# Substitutions in a nanobody against a response regulatory domain-containing protein

Target, a response regulatory domain-containing protein from Sphingobacteriaceae: MNAQVKVLIADDNELMQTVMKALFSRLLHNPEIVVCANLKDTFSRLQQQSFDFLLLDINMPGGDSDPQSVQEILAIQPQLKICMFTGNDKNLLSHSYLEAGAIAFIQKDHKIPAALEDVLKSAFK

Starting nanobody, numbered sequentially along its chain: QVQLQESGGGLVQAGGSLRLSCAASGNIDDIFFMGWYRQAPGKEREFVAAIIGVEFTIYADSVKGRFTISRDNAKNTVYLQMNSLKPEDTAVYYCASFLYNYWGQGTQVTVSS

Co-folded model of the target and the binder:
Amino acid sequence: MNAQVKVLIADDNELMQTVMKALFSRLLHNPEIVVCANLKDTFSRLQQQSFDFLLLDINMPGGDSDPQSVQEILAIQPQLKICMFTGNDKNLLSHSYLEAGAIAFIQKDHKIPAALEDVLKSAFK
Amino acid sequence: QVQLQESGGGLVQAGGSLRLSCAASGNIDDIFFMGWYRQAPGKEREFVAAIIGVEFTIYADSVKGRFTISRDNAKNTVYLQMNSLKPEDTAVYYCASFLYNYWGQGTQVTVSS
């Protein structure tokens, strides 16, 4: 993909926001990166601007995302590539989010850099 | 719950070096996401460096090439080696576990001109 990739990060943890922005910037060529700290602001931003990739945390203040959230987001932007991002055990949760339309599920552990690289390689040529 | 204790701060002349240490206690698996932040008087806290997993490191542009973050798993300790220090590096330096947003109490670094 020759165009600038547009990334939305939905995560309320400011330390994680900083680290993931740096990781996306290392793995992608000159990405545009926007951060939202809750699900409400994430929906509002998706109605205002198109994105290529969403990293979506499950547990956020003001309301957790769930598989229905994935379906609702895709109703707004059907081409959006959604990757779930969680401290929870992905083996227990991943099926329902993937069935709802997410393309990947990343657990918040030491393997984040390799896992994100693999997801981005699969999602973007 | 993880407890974090910083040490190694102090007064140093510009061009000098310091090594900060962050000793962690508690569940060791939860500390693979460690980093350093700093806060100068009257300024907002800013990111300095992070280490994720075994060897993935990230640095703020202002410290690249001068600072090195590393981990000693046997001692459950993360280090920040600070070389070529500048007066602008003067701040309280905080160690943090950013998976759970735990913070240490901070250690003062003062770089005199």
């Amino acid at each position: 993909m020759n165009a600038q990739v547009k990334v939305l990060i939905a995560d309320d943890n400011e330390l994680m926001q900083t680290v993931m922005k740096a990781l996306f910037s290392r793995l992608l060529h000159n990405p545009e990166i926007v951060v939202c700290a809750n699900l409400k602001d994430t929906f509002s931003r998706l109605q205002q601007q198109s994105f290529d990739f969403l990293l979506l945390d499950i547990n956020m203040p003001g309301g957790d995302s769930d598989p229905q959230s994935v379906q609702e987001i895709l109703a707004i932007q059907p081409q959006l590539k959604i990757c779930m991002f969680t401290g929870n055990d992905k083996n227990l949760l991943s099926h329902s989010y993937l069935e709802a339309g997410a393309i990947a599920f990343i657990q918040k552990d030491h393997k984040i850099p390799a896992a994100l690289e693999d997801v981005l390689k699969s999602a973007f040529k | 719950q993880v407890q974090l204790q910083e040490s190694g701060g102090g007064l140093v002349q510009a061009g000098g070096s310091l090594r900060l240490s962050c000793a962690a206690s508690g569940n060791i698996d939860d500390i693979f996401f460690m980093g350093w932040y700093r806060q100068a008087p009257g300024k907002e806290r800013e990111f300095v460096a992070a280490i994720i997993g075994v060897e993935f490191t990230i640095y703020a542009d202002s410290v690249k090439g001068r600072f090195t973050i590393s981990r000693d798993n046997a001692k459950n300790t993360v280090y920040l080696q600070m070389n070529s220090l500048k007066p602008e590096d003067t701040a309280v330096y905080y160690c943090a576990s950013f998976l759970y947003n735990y913070w240490g109490q901070g250690t003062q670094v003062t770089v005199s001109s």

All structures and binding changes here are computed predictions, unconfirmed by measurement.

## A96F/F98M/N101F

In the binder's CDR3, A96 grazes target L15, and N101 grazes target N13 and L15. F98 packs against target L15 and V19, and its backbone hydrogen-bonds to target N13. Following these substitutions, predicted binding is essentially unaltered, so the starting design remains the incumbent.

F96 gains target L15, M98 adds target M16, and F101 rests on target N13. Losing the backbone bond and framework W103's contact with target L15 may cancel these gains.

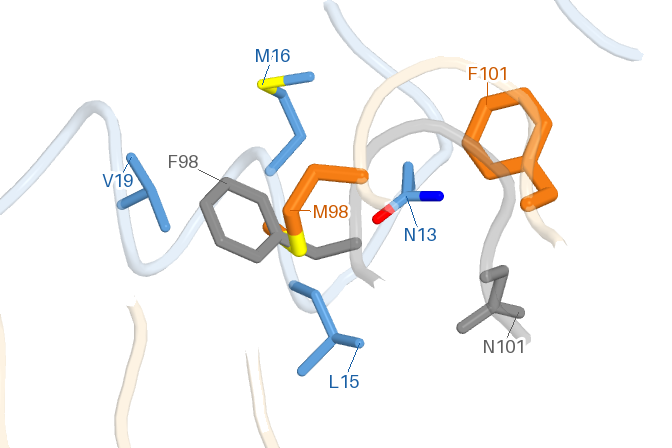
F98M and N101F near target N13, L15, M16 and V19, with old side chains gray, new ones orange and target residues blue. The close-ups each come from a single predicted structure, whose polar contacts are dashed; a bond that most other predictions lack is treated as absent in the text.

## A50W/G53H/F56W

In CDR2, A50 lies just within reach of target V19, and G53 of target H110. F56 packs against target L23, R26 and P113. This candidate is predicted to bind far worse and is discarded.

No reliable complex emerges. Enlarging all three side chains may overcrowd the interface.

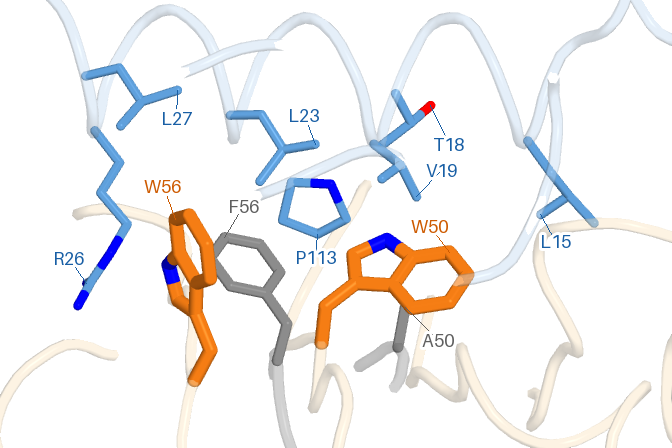
F56W and A50W near target V19, L23, R26 and P113.

## I52F/I58L/F98V

CDR2 residue I52 contacts target V19 and P113, while I58 contacts target A22. F98 lies against target L15 and V19. The computation predicts stronger binding, and this candidate becomes the incumbent.

F52 keeps its partners, and L58 adds target L23 and R26. V98 adds target M16 while preserving the backbone bond to target N13. Framework Y37 gains a hydrogen bond to the backbone of target L15, and binder F33 shifts from target K108 and D109 toward V19. A closer hydrophobic fit along the target helix probably helps, although no single substitution can be credited.

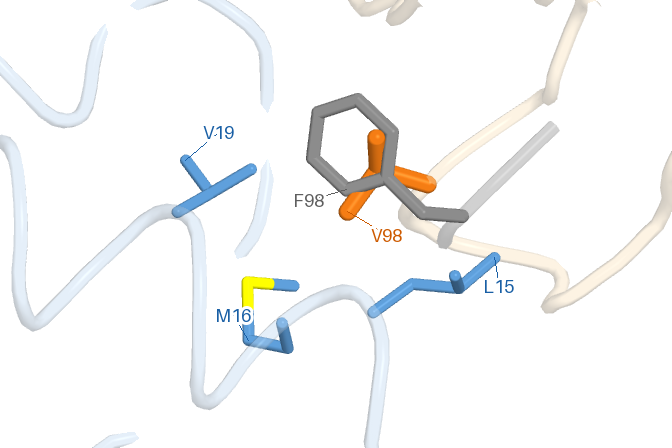
F98V near target L15, M16 and V19.

## F52Y/G53P/F56T

Binder F52 covers target V19 and P113, G53 skims target H110, and F56 spans target L23, R26 and P113. The predicted outlook for binding is strongly negative, and the incumbent stays.

Y52 retains its partners and P53 meets target H110, but T56 only brushes target R26, and binder L58 loses target A22. Threonine is probably too short and polar to replace the ring.

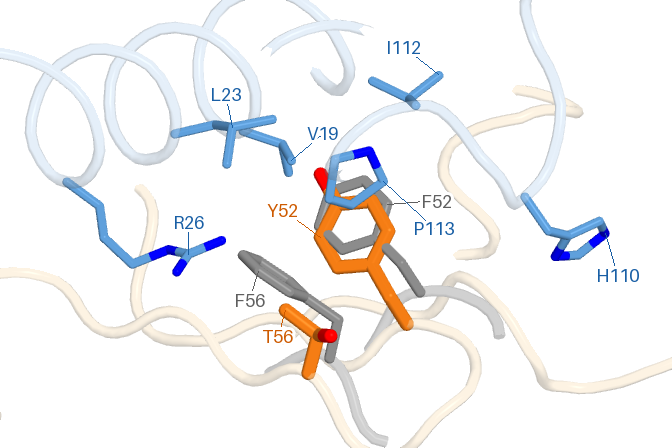
F52Y and F56T near target V19, L23, R26 and P113.

## F33Y/F52Q/A96W

CDR1 residue F33 packs against target M16, V19 and I112. Binder F52 shares target V19, and A96 grazes target L15. With these substitutions, modelled association deteriorates sharply, and the candidate is dropped.

Its placement on the target is uncertain. Added polarity beside a hydrophobic patch could be responsible, as could the bulk of tryptophan.

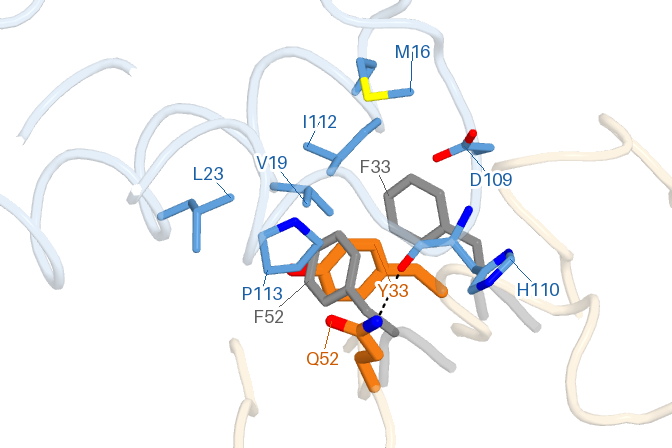
F52Q and F33Y near target M16, V19, I112 and P113.

## F33Y/L58M

Binder F33 sits against target M16, V19 and I112, and L58 against target A22, L23 and R26. For this variant, predicted binding strength shrinks greatly, so neither substitution is kept.

Y33 leaves its hydrophobic partners and hydrogen-bonds to the backbone of target D109 and H110. M58 slides toward target T18 and V19, and framework Y37 loses a hydrogen bond to target T18. The new polar contacts apparently fail to repay the disturbed packing.

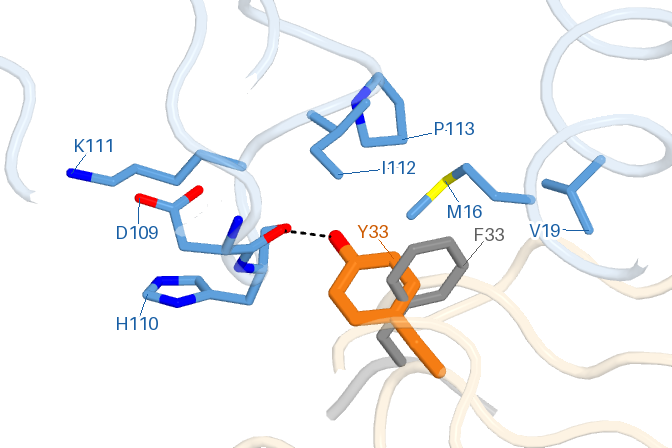
F33Y near target M16, V19, D109, H110 and I112.

## F52W/G53F/F56Y

Binder F52 and F56 flank target P113, while G53 has little contact with target H110. Following these substitutions, predicted binding is reduced, and the incumbent stands.

W52 and F53 both engage target H110, and Y56 keeps the old ring's partners. However, binder V98 loses target V19 and N101 loses target L15. Extra bulk in CDR2 may unseat CDR3.

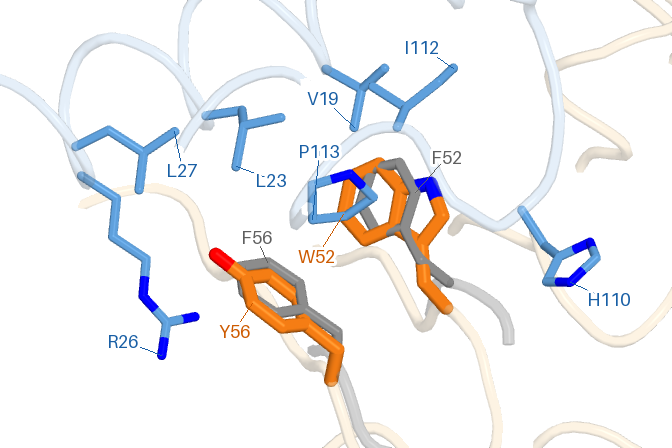
F52W and F56Y near target V19, L23, R26, H110 and P113.

## F33I/N101Q

Binder F33 contacts target M16, V19 and I112, and N101 now packs against target N13 and L15. The pair is expected to make the nanobody bind worse and is not adopted.

I33 exchanges target I112 for L15, and Q101 hydrogen-bonds to target N13. Framework Y37 loses its bond to target L15, and F47 loses target V19 and A22. The cost may lie in this loosened framework contact rather than in either new side chain itself.

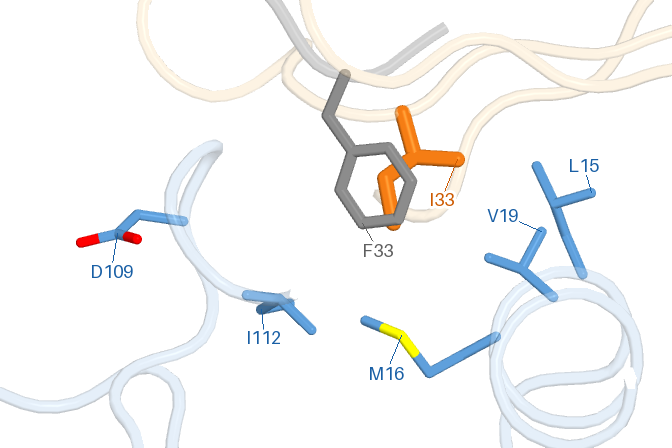
F33I near target L15, M16, V19 and I112.

## F33W/V98M

Binder F33 and V98 both touch target M16 and V19, from CDR1 and CDR3 respectively. The computation predicts much weaker binding, leaving the incumbent in place.

M98 keeps valine's contacts. W33 extends to target M20, D109 and P113 and hydrogen-bonds to the D109 backbone. Yet framework Y37 loses its bond to target T18, and F47 moves off target V19 and A22. The larger side chains probably shift the whole nanobody.

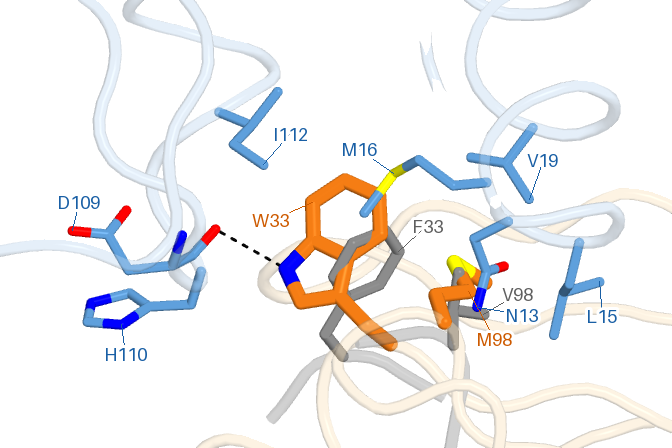
F33W and V98M near target L15, M16, V19, D109 and I112.

## A50S/F52T/A96F

Binder A50 and A96 lightly touch target V19 and L15 respectively, while F52 packs against target V19 and P113. The modelled binding outlook is strongly negative, and the candidate is set aside.

S50 adds nothing and F96 gains target L15, but T52 loses target V19. Framework Y37 and F47 also lose contacts. Removing the ring at 52 plausibly leaves a hydrophobic surface poorly covered.

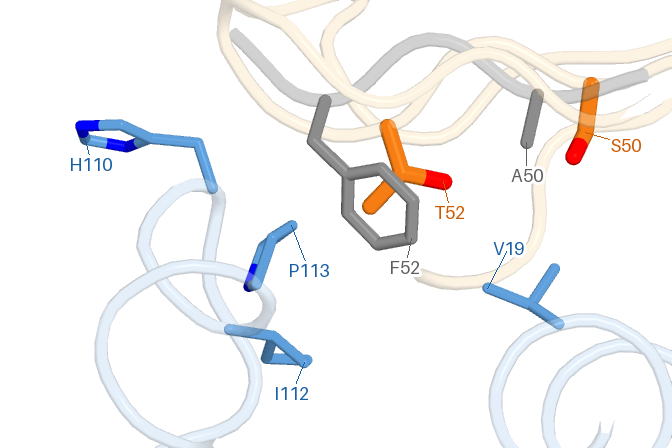
F52T and A50S near target V19 and P113.

## A50S/G53N/N101S

Binder A50 and G53 make marginal contact with target V19 and H110 respectively, and N101 rests on target N13 and L15. With these substitutions, predicted association deteriorates, so the incumbent is retained.

S50 and N53 remain marginal. S101 hydrogen-bonds to target N13 but no longer packs against target L15, suggesting that serine is too short here.

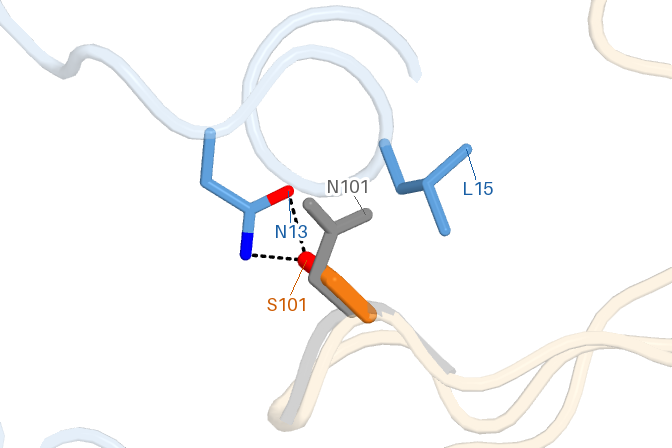
N101S near target N13 and L15.

## F32L/N101Q

CDR1 residue F32 packs against target H110, and binder N101 against target N13 and L15. For this variant, predicted binding strength grows, and it becomes the incumbent.

Both new residues keep the same partners, so the contacts do not explain the gain. N101Q also appeared in a weaker candidate with F33I, which shows that it does not guarantee improvement.

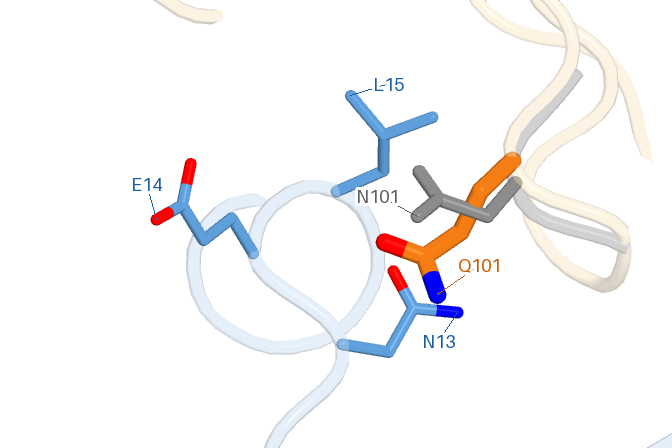
N101Q near target N13, E14 and L15.

## F33Y/G53R

Binder F33 covers target M16, V19 and I112, while G53 skims target H110. Following these substitutions, predicted binding is greatly reduced, and both are discarded.

Y33 again bonds to the backbone of target D109 and abandons target M16 and V19. R53 gains nothing, and binder L32 loses target H110. Every candidate with Y33 has fared badly, perhaps because its hydroxyl draws the ring away from the hydrophobic patch.

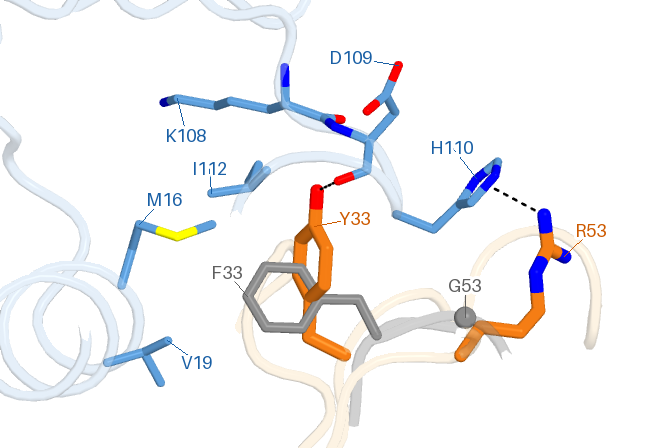
F33Y and G53R near target M16, V19, D109, H110 and I112.

## F33I/G53A/V54T

Binder F33 packs against target M16, V19 and I112. In CDR2, G53 grazes target H110 and V54 has no stable partner. These substitutions are predicted to make the nanobody bind far better, and the candidate becomes the incumbent.

A53 and T54 both settle against target H110 as binder L32 withdraws from it, and framework Y37 gains packing on target T18. I33 only brushes target M16, D109 and I112. Compact side chains may let CDR2 approach more closely. F33I was part of a weaker candidate earlier, so any benefit it brings seems to depend on its neighbours.

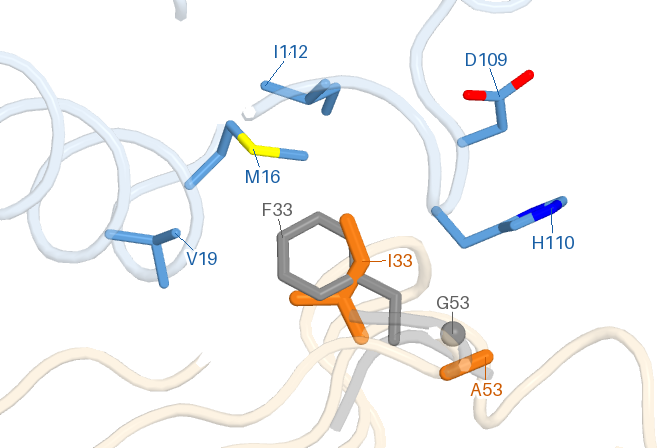
F33I and G53A near target M16, V19, D109, H110 and I112.

## I33F/F52L/F56Y

Binder I33 makes only light contact, whereas F52 now packs against target V19, H110, I112 and P113. F56 spans target L23, R26 and P113. The computation predicts much weaker binding, and the incumbent stays.

F33 recovers its old contacts and Y56 preserves those of F56, but L52 loses target V19 and I112. Binder A53 loses target H110, and L99 loses a backbone bond to target N13. Leucine may be too small to seat CDR2, or the restored ring at 33 may obstruct it.

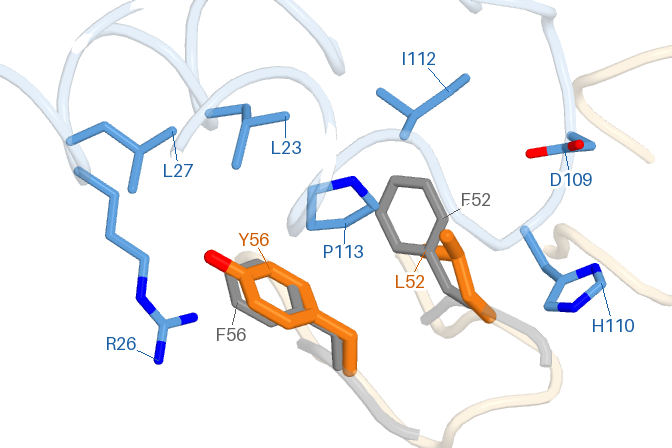
F52L and F56Y near target L23, R26, H110, I112 and P113.

## L32Y/L58I/Q101N

Binder L32 grazes target H110, L58 packs against target V19, A22, L23 and R26, and Q101 rests on target N13 and L15. The predicted binding outlook is strongly negative, so the candidate is dropped.

Y32 engages target D109 and H110, but I58 loses target V19 and R26, and N101 loses target L15. Isoleucine branches nearer the backbone than leucine, and asparagine is shorter than glutamine, so both may lack reach.

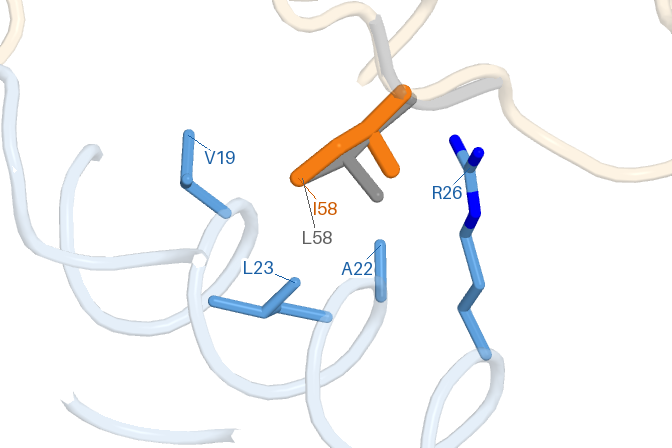
L58I near target V19, A22, L23 and R26.

## L32F/L58A/S97L

Binder L32 and CDR3 residue S97 lightly touch target H110 and L15 respectively, while L58 lies along the target helix from V19 to R26. With these substitutions, modelled association deteriorates sharply, and none is kept.

F32 engages target D109 and H110 while binder A53 loses H110. L97 remains marginal, and A58 merely brushes target A22. Stripping away leucine's packing is a likely cost.

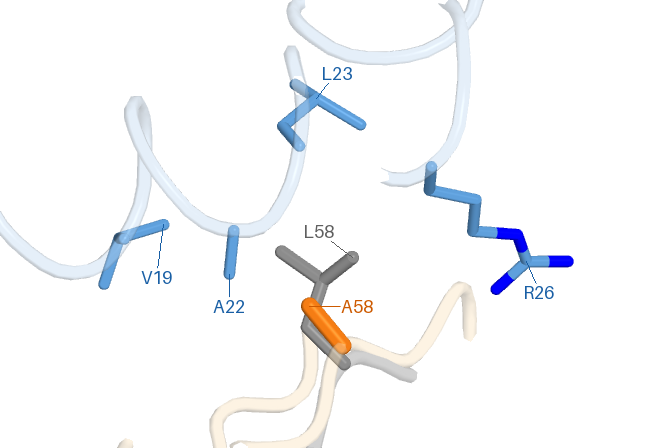
L58A near target V19, A22, L23 and R26.

## F56L/V98L

Binder F56 contacts target L23, R26 and P113, and V98 contacts target L15, M16 and V19. For this variant, predicted binding strength shrinks greatly, and the incumbent is retained.

The complex cannot be modelled with confidence. Both substitutions preserve hydrophobicity, which suggests that shape matters at one or both positions.

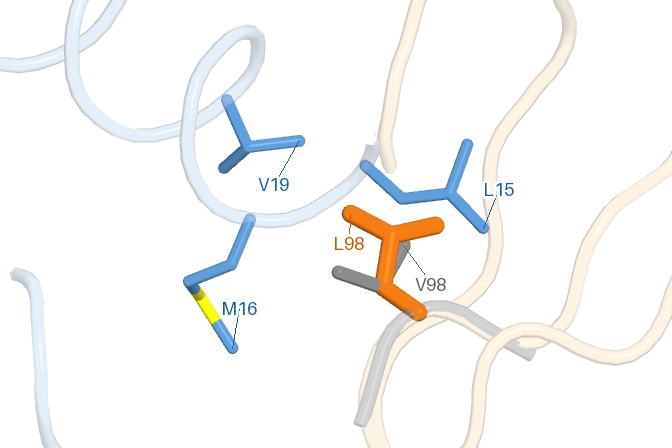
V98L near target L15, M16 and V19.

## F56I/L58F/L99N

Binder F56 and L58 share target L23 and R26. In CDR3, L99 packs against target K108 and bonds through its backbone to target N13. Following these substitutions, predicted binding is greatly reduced, and the candidate is discarded.

F58 keeps leucine's partners, but I56 holds only target P113 and N99 makes no lasting contact. Framework Y37 also loses its bond to target L15. Weakened anchoring in both loops probably accounts for the decline.

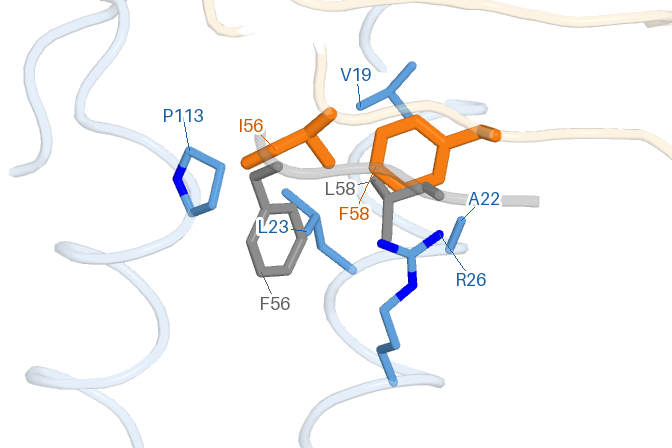
L58F and F56I near target V19, A22, L23, R26 and P113.

## The resulting design

The best design carries F32L/F33I/I52F/G53A/V54T/I58L/F98V/N101Q. It is predicted to bind far better than the start, with a confidently modelled interface.

Final sequence: QVQLQESGGGLVQAGGSLRLSCAASGNIDDILIMGWYRQAPGKEREFVAAIFATEFTLYADSVKGRFTISRDNAKNTVYLQMNSLKPEDTAVYYCASVLYQYWGQGTQVTVSS

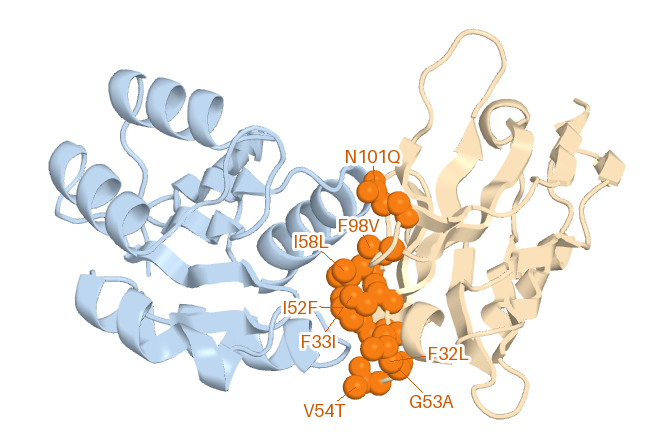
The whole final complex, with the target pale blue, the binder pale orange and side chains that differ from the start as orange spheres.

## What this target wants from a binder

The predictions favor close hydrophobic packing along the target helix from L15 to R26, extending to target I112 and P113. Binder F52, F56 and L58 carry much of it, so phenylalanine suits the first two positions and leucine the third. Every candidate that replaced one of these is predicted to bind worse, although always with other substitutions present.

Toward target N13 and L15, the predictions favor compact V98, hydrophobic L99 and a residue at 101 with glutamine's reach. Framework Y37, F47 and W103 support this packing. The hydrogen bonds worth preserving run from Y37 to target L15 and T18, from the V98 and L99 backbones to target N13, and from the T57 backbone to target R26.

Around target H110, the favored combination is small A53 and T54 with aliphatic L32 and I33. The predictions discourage tyrosine or tryptophan at binder position 33, bulky or polar residues at 53, and smaller or polar replacements at 52, 56 and 58. Above all, they discourage gaining local contacts at the expense of the fit elsewhere.